Researcher: Which surface of the Caudoviricetes tail terminator does this minibinder cover?
The target is MTVSTIATGIAILQPHYPGVGIGTRFPNDPDPAVPRPDRFIRLSRAGGDRDPALDHPRIIVEFLDIDEVRGELDCYRGYDILAAAGGGGPYAGAWVTGWEGNTIAQFDDPDLPSHTRWQFSGHLHILTRS
The starting binder is SNVPNLSLKEILEMAEELLEMVKETPPEEIMEGGLVIELNNIVSHLAKKGYVSIELWRWAFAKAMSGDGTKEEFIEIIEETIKQFKENS

Co-folded model of the target and the binder:
């Protein structure tokens, strides 16, 4: 049974950010009447052939926000939520045993100059039994 | 409650310190330890205030995000950042 790391991360975070978009892609505007959101959480799988850990996948979590203070605080909170997820589940069909997070930092994107981008990465420890 | 002009002086000092740190970092380690994040924070802050170009910020960000930036490229970006900041301040 294959477990999506991204789906697991979204399932951990979403209940704590009601009304906030969480996904893999900051929304494109294929409909010009639908503006980019003020606040969004983007998850991605950190790639690399050198980290083949099947049960400790690495993710990047980005907190995009036009409100600089809220973005920073959301990021600290999100880190703590992931750190507290150990021993829990199911999250989108996965059981989580832990979190090893890296340093939280601001890393703004020139294509989104109105938004701050607070981010961290880490290894989400997923139980891989089938 | 700090005077805003002190933050610009501190940013220049950070850029000059970052340049020296990058020069001292072995090429194979350049993408480790947060140097690329610090670079983007300095360049983005100055660009948002109009002291450096958005094109310079795009260059810094692209190299940091792709993970394929070289030591020589980061030195060049930091030197251009310092140059533009001094020209526009």
């Amino acid at each position: 049974m294959t477990v999506s790391t991204i789906a697991t991360g979204i399932a951990i975070l979403q209940p704590h950010y009601p009304g906030v978009g969480i996904g893999t892609r900051f929304p494109n505007d294929p409909d010009p009447a639908v503006p980019r959101p003020d606040r969004f959480i983007r998850l991605s799988r950190a790639g690399g052939d050198r980290d083949p850990a099947l049960d400790h996948p690495r993710i990047i979590v980005e907190f995009l926000d036009i409100d600089e203070v809220r973005g920073e605080l959301d990021c600290y909170r999100g880190y703590d939520i992931l750190a507290a997820a150990g021993g829990g589940g199911p999250y989108a069909g996965a059981w989580v045993t832990g979190w090893e997070g890296n340093t939280i930092a601001q890393f703004d994107d020139p294509d989104l100059p109105s938004h701050t981008r607070w981010q961290f990465s880490g290894h989400l420890h997923i139980l891989t039994r089938s | 409650s700090n005077v805003p002009n002190l933050s610009l002086k501190e940013i220049l000092e950070m850029a000059e310190e970052l340049l020296e740190m990058v020069k001292e970092t072995p090429p194979e380690e350049i993408m480790e330890g947060g140097l690329v994040i610090e670079l983007n924070n300095i360049v983005s802050h100055l660009a948002k205030k109009g002291y450096v170009s958005i094109e310079l910020w795009r260059w810094a960000f692209a190299k940091a995000m792709s993970g394929d930036g070289t030591k020589e490229e980061f030195i060049e970006i930091i030197e251009e950042t310092i140059k533009q900041f001094k020209e526009n301040s």

Modeller: Mainly an acidic loop. Binder Asn40, Phe61, Ala64 and Met65 surround target Phe107, while Trp57 rests against target Pro110. Binder Lys48 and Arg58 form salt bridges with target Asp108 and Asp111, respectively. All structures and outcomes here are computed, not measured.

Researcher: What is the expected effect of I54K, G67E and E79K?

Modeller: Diminished binding, with no reliable placement predicted. Binder Ile54 grazes target Pro110 and the other two positions make no stable contact, so the contacts explain little.

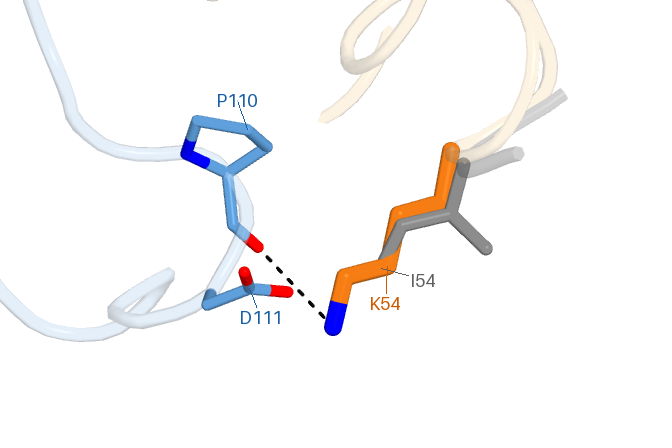
Binder I54K near target Pro110 and Asp111, with the old side chain gray, the new orange and target residues blue. In every panel, a dashed line is a polar contact in that particular model; the text counts only contacts that most of the models share.

Researcher: Do W57R and N88R affect binding?

Modeller: They seem to: predicted binding weakens greatly, and the pose is uncertain. Binder Trp57 covers target Asp108 through Pro110, plus Pro113, whereas Asn88 contacts nothing consistently. Positive charge probably cannot replace that broad ring, even beside aspartates.

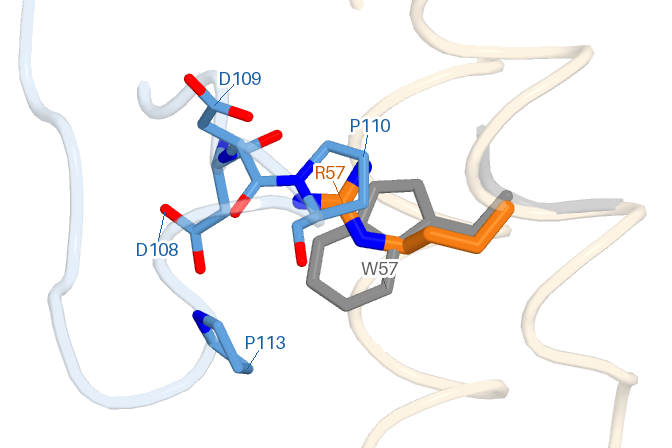
W57R overlaid on the earlier pose, with target Asp108, Asp109, Pro110 and Pro113.

Researcher: Gain, loss or no change from R58V, F61L and M65P?

Modeller: A large predicted loss, without a dependable pose. The binder gives up its salt bridge to target Asp111 and a ring against Phe107, and proline may also distort its third helix.

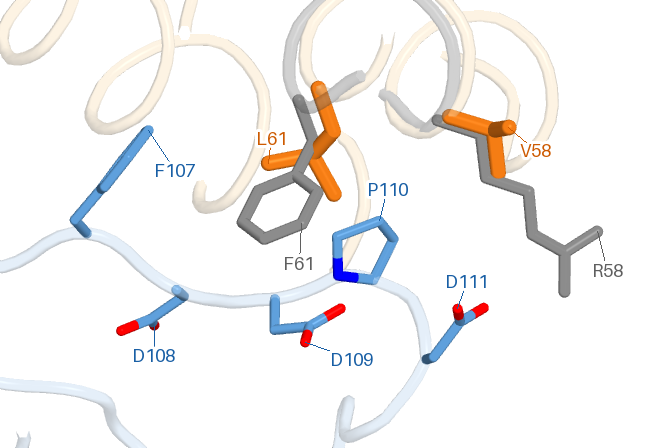
F61L and R58V overlaid on the earlier pose, with target Phe107 through Asp111.

Researcher: Would V36A with M65A be preferred?

Modeller: Yes, it is predicted to bind better and becomes the parent sequence, the base for further replacements. Binder Ala36 loses a light touch on target Phe107, but Ala65 still meets that ring. Binder Asn41 now packs against target Gln106, and Phe61 against target Arg117, perhaps because smaller side chains allow closer seating.

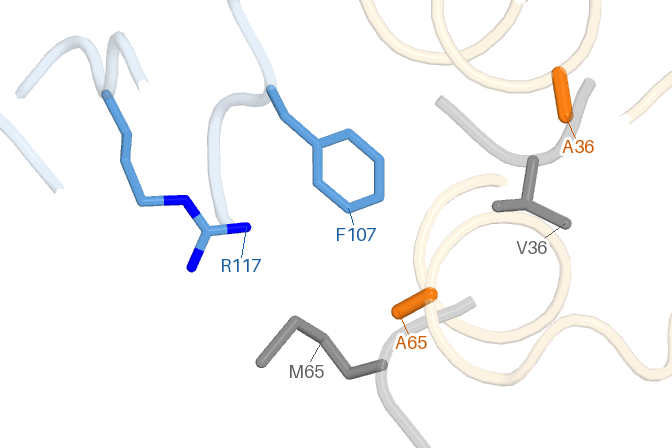
M65A and V36A with target Phe107 and Arg117.

Researcher: Are N40D, N41E and A65K an upgrade?

Modeller: No, a steep predicted downgrade, with no settled pose. Binder Asn40 and Asn41 hydrogen-bond to the target backbone at Asp108 and Gln106. Carboxylates cannot donate such bonds and may be repelled by the acidic loop.

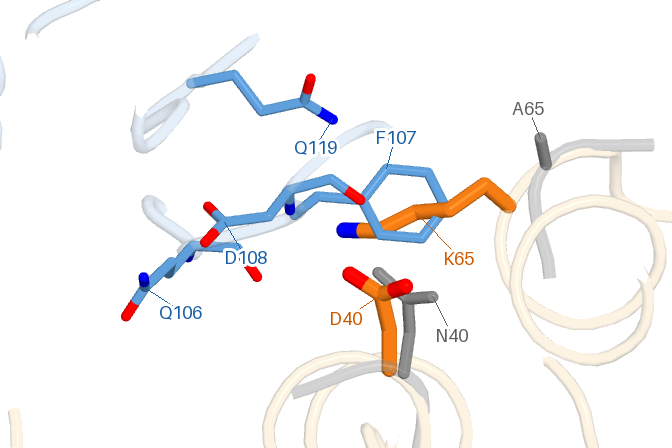
A65K and N40D overlaid on the earlier pose, with target Gln106, Phe107 and Asp108.

Researcher: What should I expect from R58Y, A64V and A65F?

Modeller: Much weaker predicted binding and an uncertain placement. The salt bridge to target Asp111 goes, and enlarging both binder alanines may crowd target Phe107.

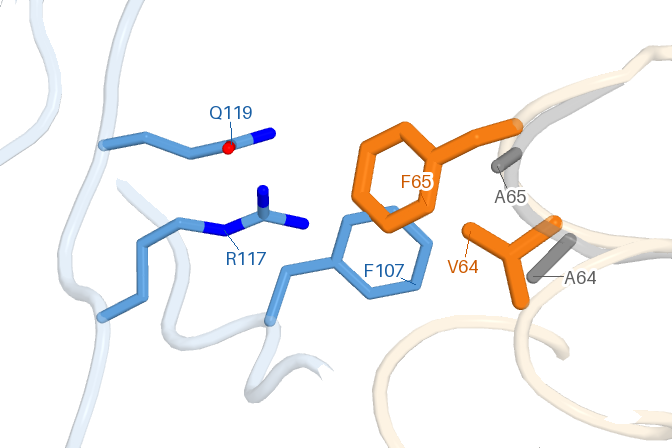
A65F and A64V overlaid on the earlier pose, with target Phe107, Arg117 and Gln119.

Researcher: Tell me whether A60F and A65Q affect binding.

Modeller: They seem to: predicted binding improves, and both join the parent sequence. Binder position 60, previously without stable contact, now sets a ring against target Phe107. Gln65 leaves Phe107 and brushes target Arg42, Ile60, Glu62 and Arg117. The binder shifts: its Asn40 hydrogen bond moves to the target's Gln106 backbone, and Asn41 loses its own. Added aromatic packing plausibly helps, though neither replacement is tested alone.

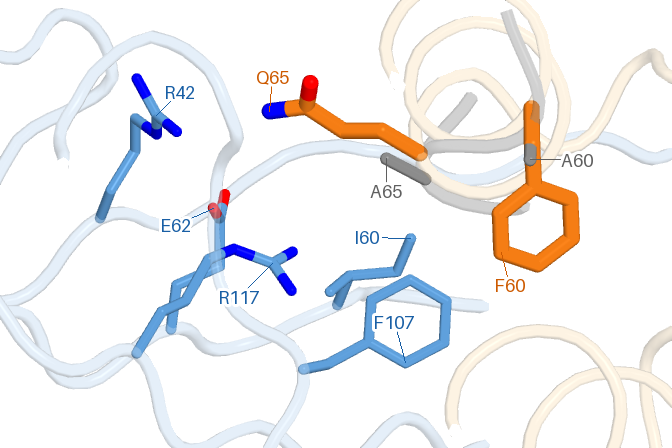
A65Q and A60F with target Arg42, Ile60, Glu62, Phe107 and Arg117, the old binder overlaid on the new pose.

Researcher: Gain or loss from E32A, A36G and R58Y?

Modeller: A large computed loss, with the pose unresolved. Binder Glu32 gives up a hydrogen bond to target His123, and Arg58 its salt bridge. Glycine may also loosen the second helix.

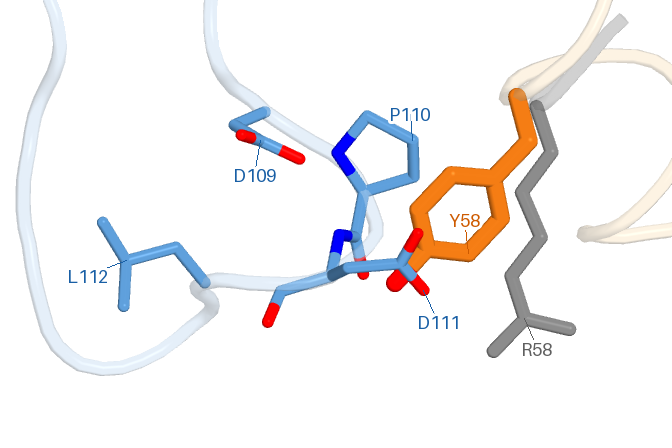
R58Y overlaid on the earlier pose, with target Asp109 through Leu112.

Researcher: Would E32N with A62R be preferred over the parent sequence?

Modeller: No, they are predicted to bind about equally, so the parent sequence stays. Binder Asn32 bonds to target Arg58 instead of His123, and Arg62 grazes target Asp111, but binder Asn40 loses its hydrogen bond. These changes may cancel.

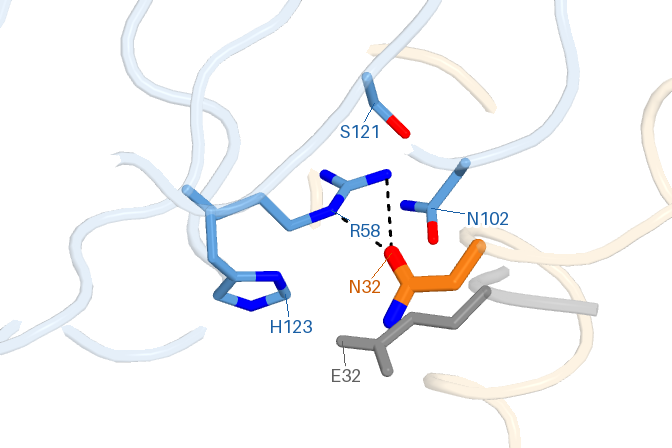
E32N with target Arg58, Asn102, Ser121 and His123.

Researcher: Is A36P with F61H an upgrade?

Modeller: No, a severe predicted downgrade, without a reliable pose. Binder Phe61 spans target Phe107 through Pro110 and Arg117. Smaller, more polar histidine may fill that space poorly, while proline could disrupt the second helix.

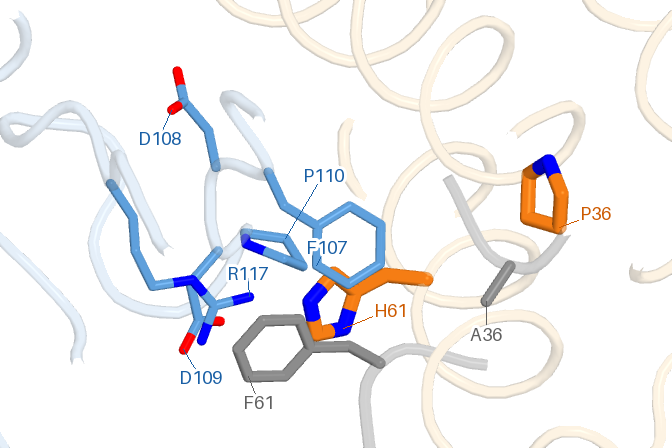
F61H and A36P with target Phe107 through Pro110 and Arg117.

Researcher: What is the expected effect of E32N, A36V and K63W?

Modeller: They are expected to enhance binding, and all three enter the parent sequence. Restored binder Val36 presses against target Phe107, which alanine only skims. Asn32 trades the bond to target His123 for a light touch on Asn102, Trp63 makes no stable contact, and Phe61 leaves target Asp108. Fuller hydrophobic packing may explain the gain, but valine's share is not isolated.

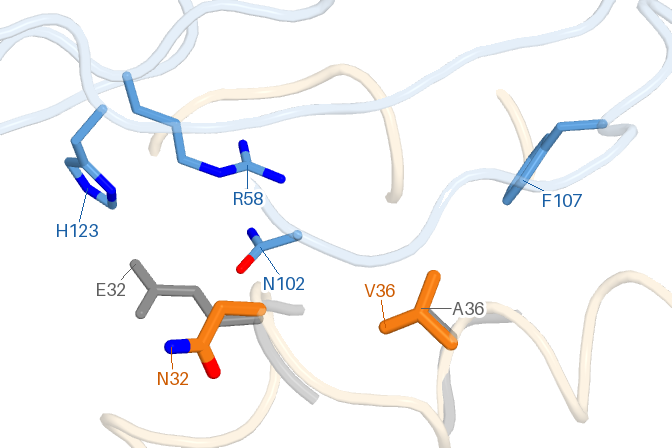
E32N and A36V with target Arg58, Asn102, Phe107 and His123.

Researcher: Do N40F and F60Y change binding?

Modeller: Apparently: modelled binding weakens sharply, and placement is uncertain. Binder Phe40 cannot reproduce asparagine's bond to the target's Gln106 backbone, and Tyr60 may bury a hydroxyl beside target Phe107.

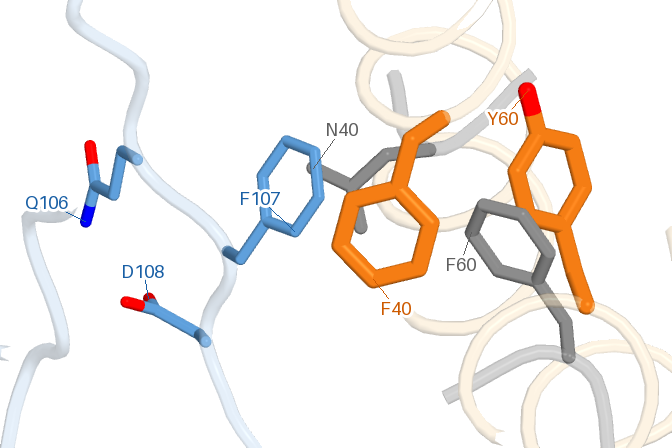
N40F and F60Y with target Gln106, Phe107 and Asp108.

Researcher: Gain, loss or no change from M31K, N41E and Q65N?

Modeller: A large predicted loss, with no clear pose. In this parent sequence, binder Gln65 hydrogen-bonds to target Arg117 and Gln119, which shorter asparagine may not reach. Binder Lys31 could also repel target Arg58.

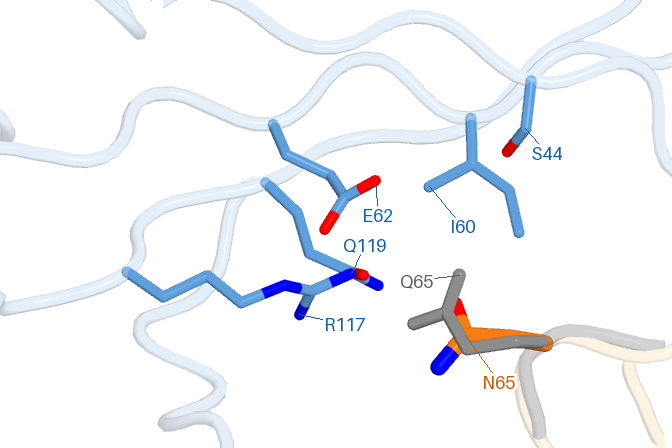
Q65N overlaid on the earlier pose, with target Glu62, Arg117 and Gln119.

Researcher: Would M31Q with N32S be preferred?

Modeller: No, the parent sequence is predicted to bind far better. Both binder positions disengage, losing Met31's backbone hydrogen bond to target Arg58 and the touch on target Asn102. Since that bond uses backbone, altered loop shape may be responsible.

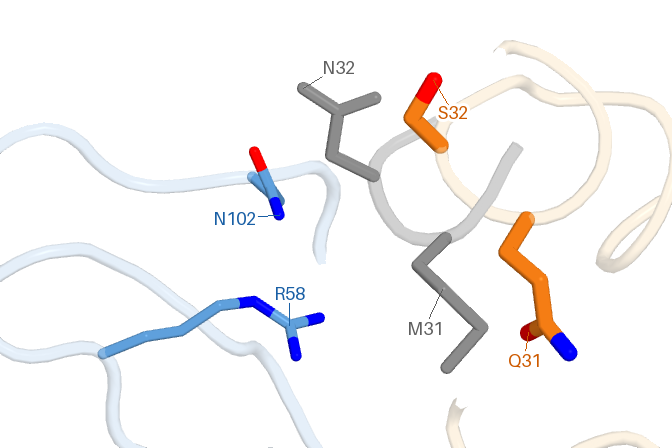
N32S and M31Q with target Arg58 and Asn102.

Researcher: Is the trial with I37N and F61S an upgrade?

Modeller: No, a major computed downgrade, with the pose undetermined. Binder Ile37 covers target Thr103 and Ala105, and Phe61 lies across the target loop. Small polar replacements probably sacrifice both hydrophobic patches.

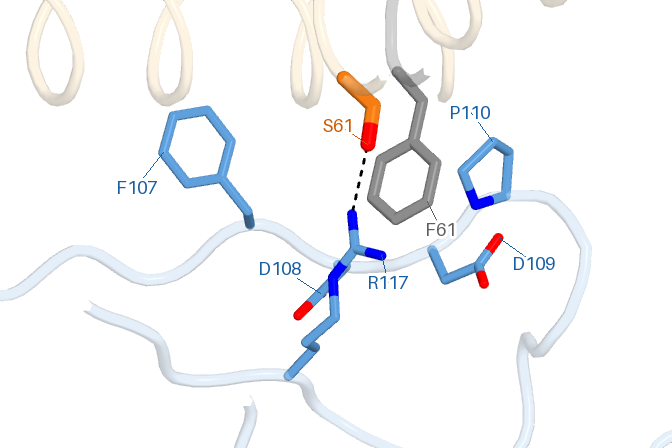
F61S with target Phe107 through Pro110 and Arg117.

Researcher: What do R58L and A64V do to binding?

Modeller: They are expected to diminish it greatly, leaving no dependable pose. Leucine cannot form the salt bridge to target Asp111, and branched valine may fit poorly where binder Ala64 meets target Phe107.

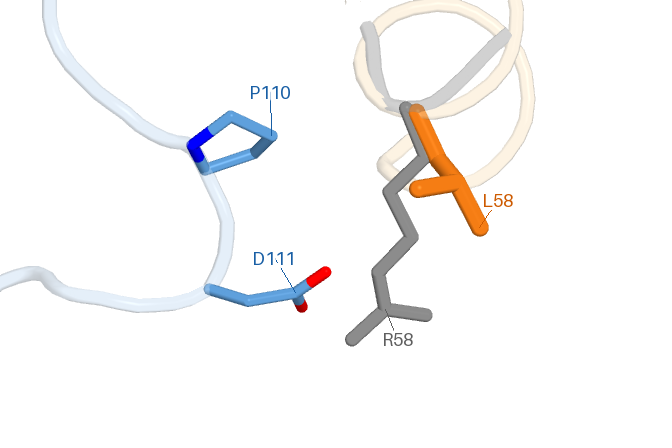
R58L overlaid on the earlier pose, with target Pro110 and Asp111.

Researcher: Tell me whether N5Y, N32S and W57R affect binding.

Modeller: They seem to: predicted binding falls steeply, and placement is unclear. Binder Asn5 has no stable contact and Asn32 little, so losing tryptophan against target Asp108 and Pro110 is a likely cause, though N32S may contribute.

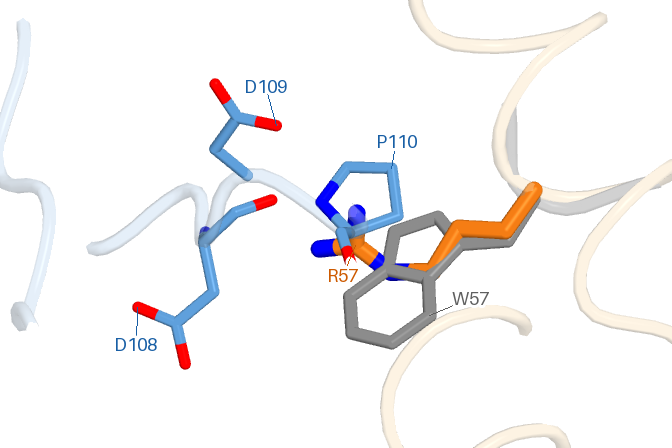
W57R overlaid on the earlier pose, with target Asp108, Asp109 and Pro110.

Researcher: Gain or loss from I54L and R58K?

Modeller: A large predicted loss, without a settled pose. Binder Ile54 and Arg58 both lie against target Pro110, and the arginine pairs with target Asp111. These replacements preserve hydrophobicity and charge, suggesting that side-chain shape matters too.

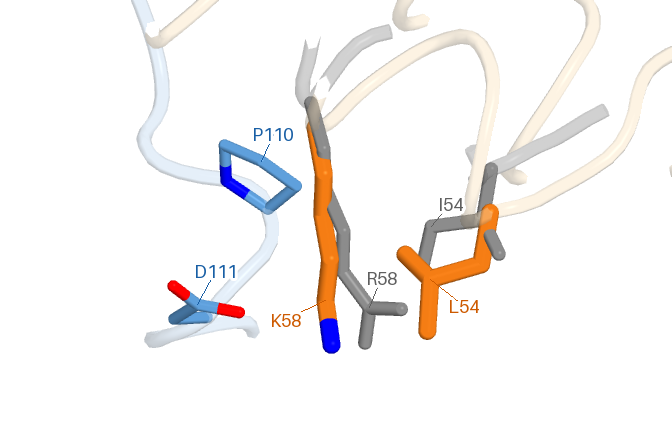
R58K and I54L with target Pro110 and Asp111.

Researcher: Which design is best overall?

Modeller: The one carrying E32N, A60F, K63W and M65Q relative to the start. It is predicted to bind far better, with a confidently modelled interface.
Its sequence is SNVPNLSLKEILEMAEELLEMVKETPPEEIMNGGLVIELNNIVSHLAKKGYVSIELWRWFFAWAQSGDGTKEEFIEIIEETIKQFKENS

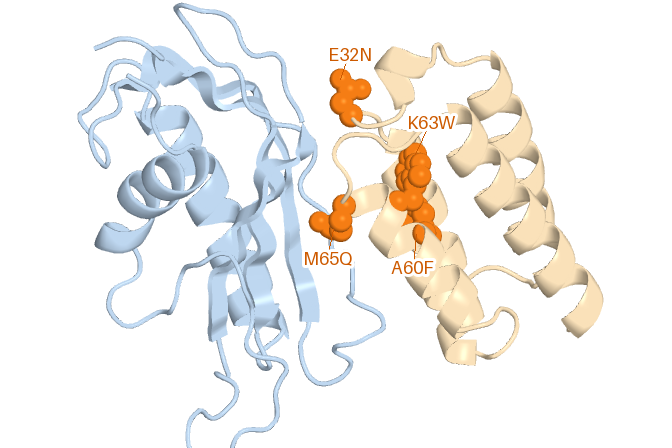
The final complex, with the target pale blue, the binder pale orange and side chains differing from the start as orange spheres.

Researcher: What does this target want from a binder?

Modeller: The predictions favor enclosing target Phe107 with binder Val36, aromatic Phe60 and Phe61, and small Ala64, with hydrophobic Ile37 over target Thr103 and Ala105. They favor binder Ile54 and Trp57 against target Pro110, and positive Lys48 and Arg58 opposite target Asp108 and Asp111. Hydrogen bonds complete the fit: binder Asn40 to the target's Gln106 backbone, Gln65 to target Arg117 and Gln119, and Met31's backbone to target Arg58.

Because replacements come in groups, individual roles remain inferences. Still, the predictions argue against removing the binder's rings at 57 and 61, replacing its Met31, Asn40 or Arg58, enlarging Ala64, placing acids at 40 and 41, or putting proline in the contacting helices.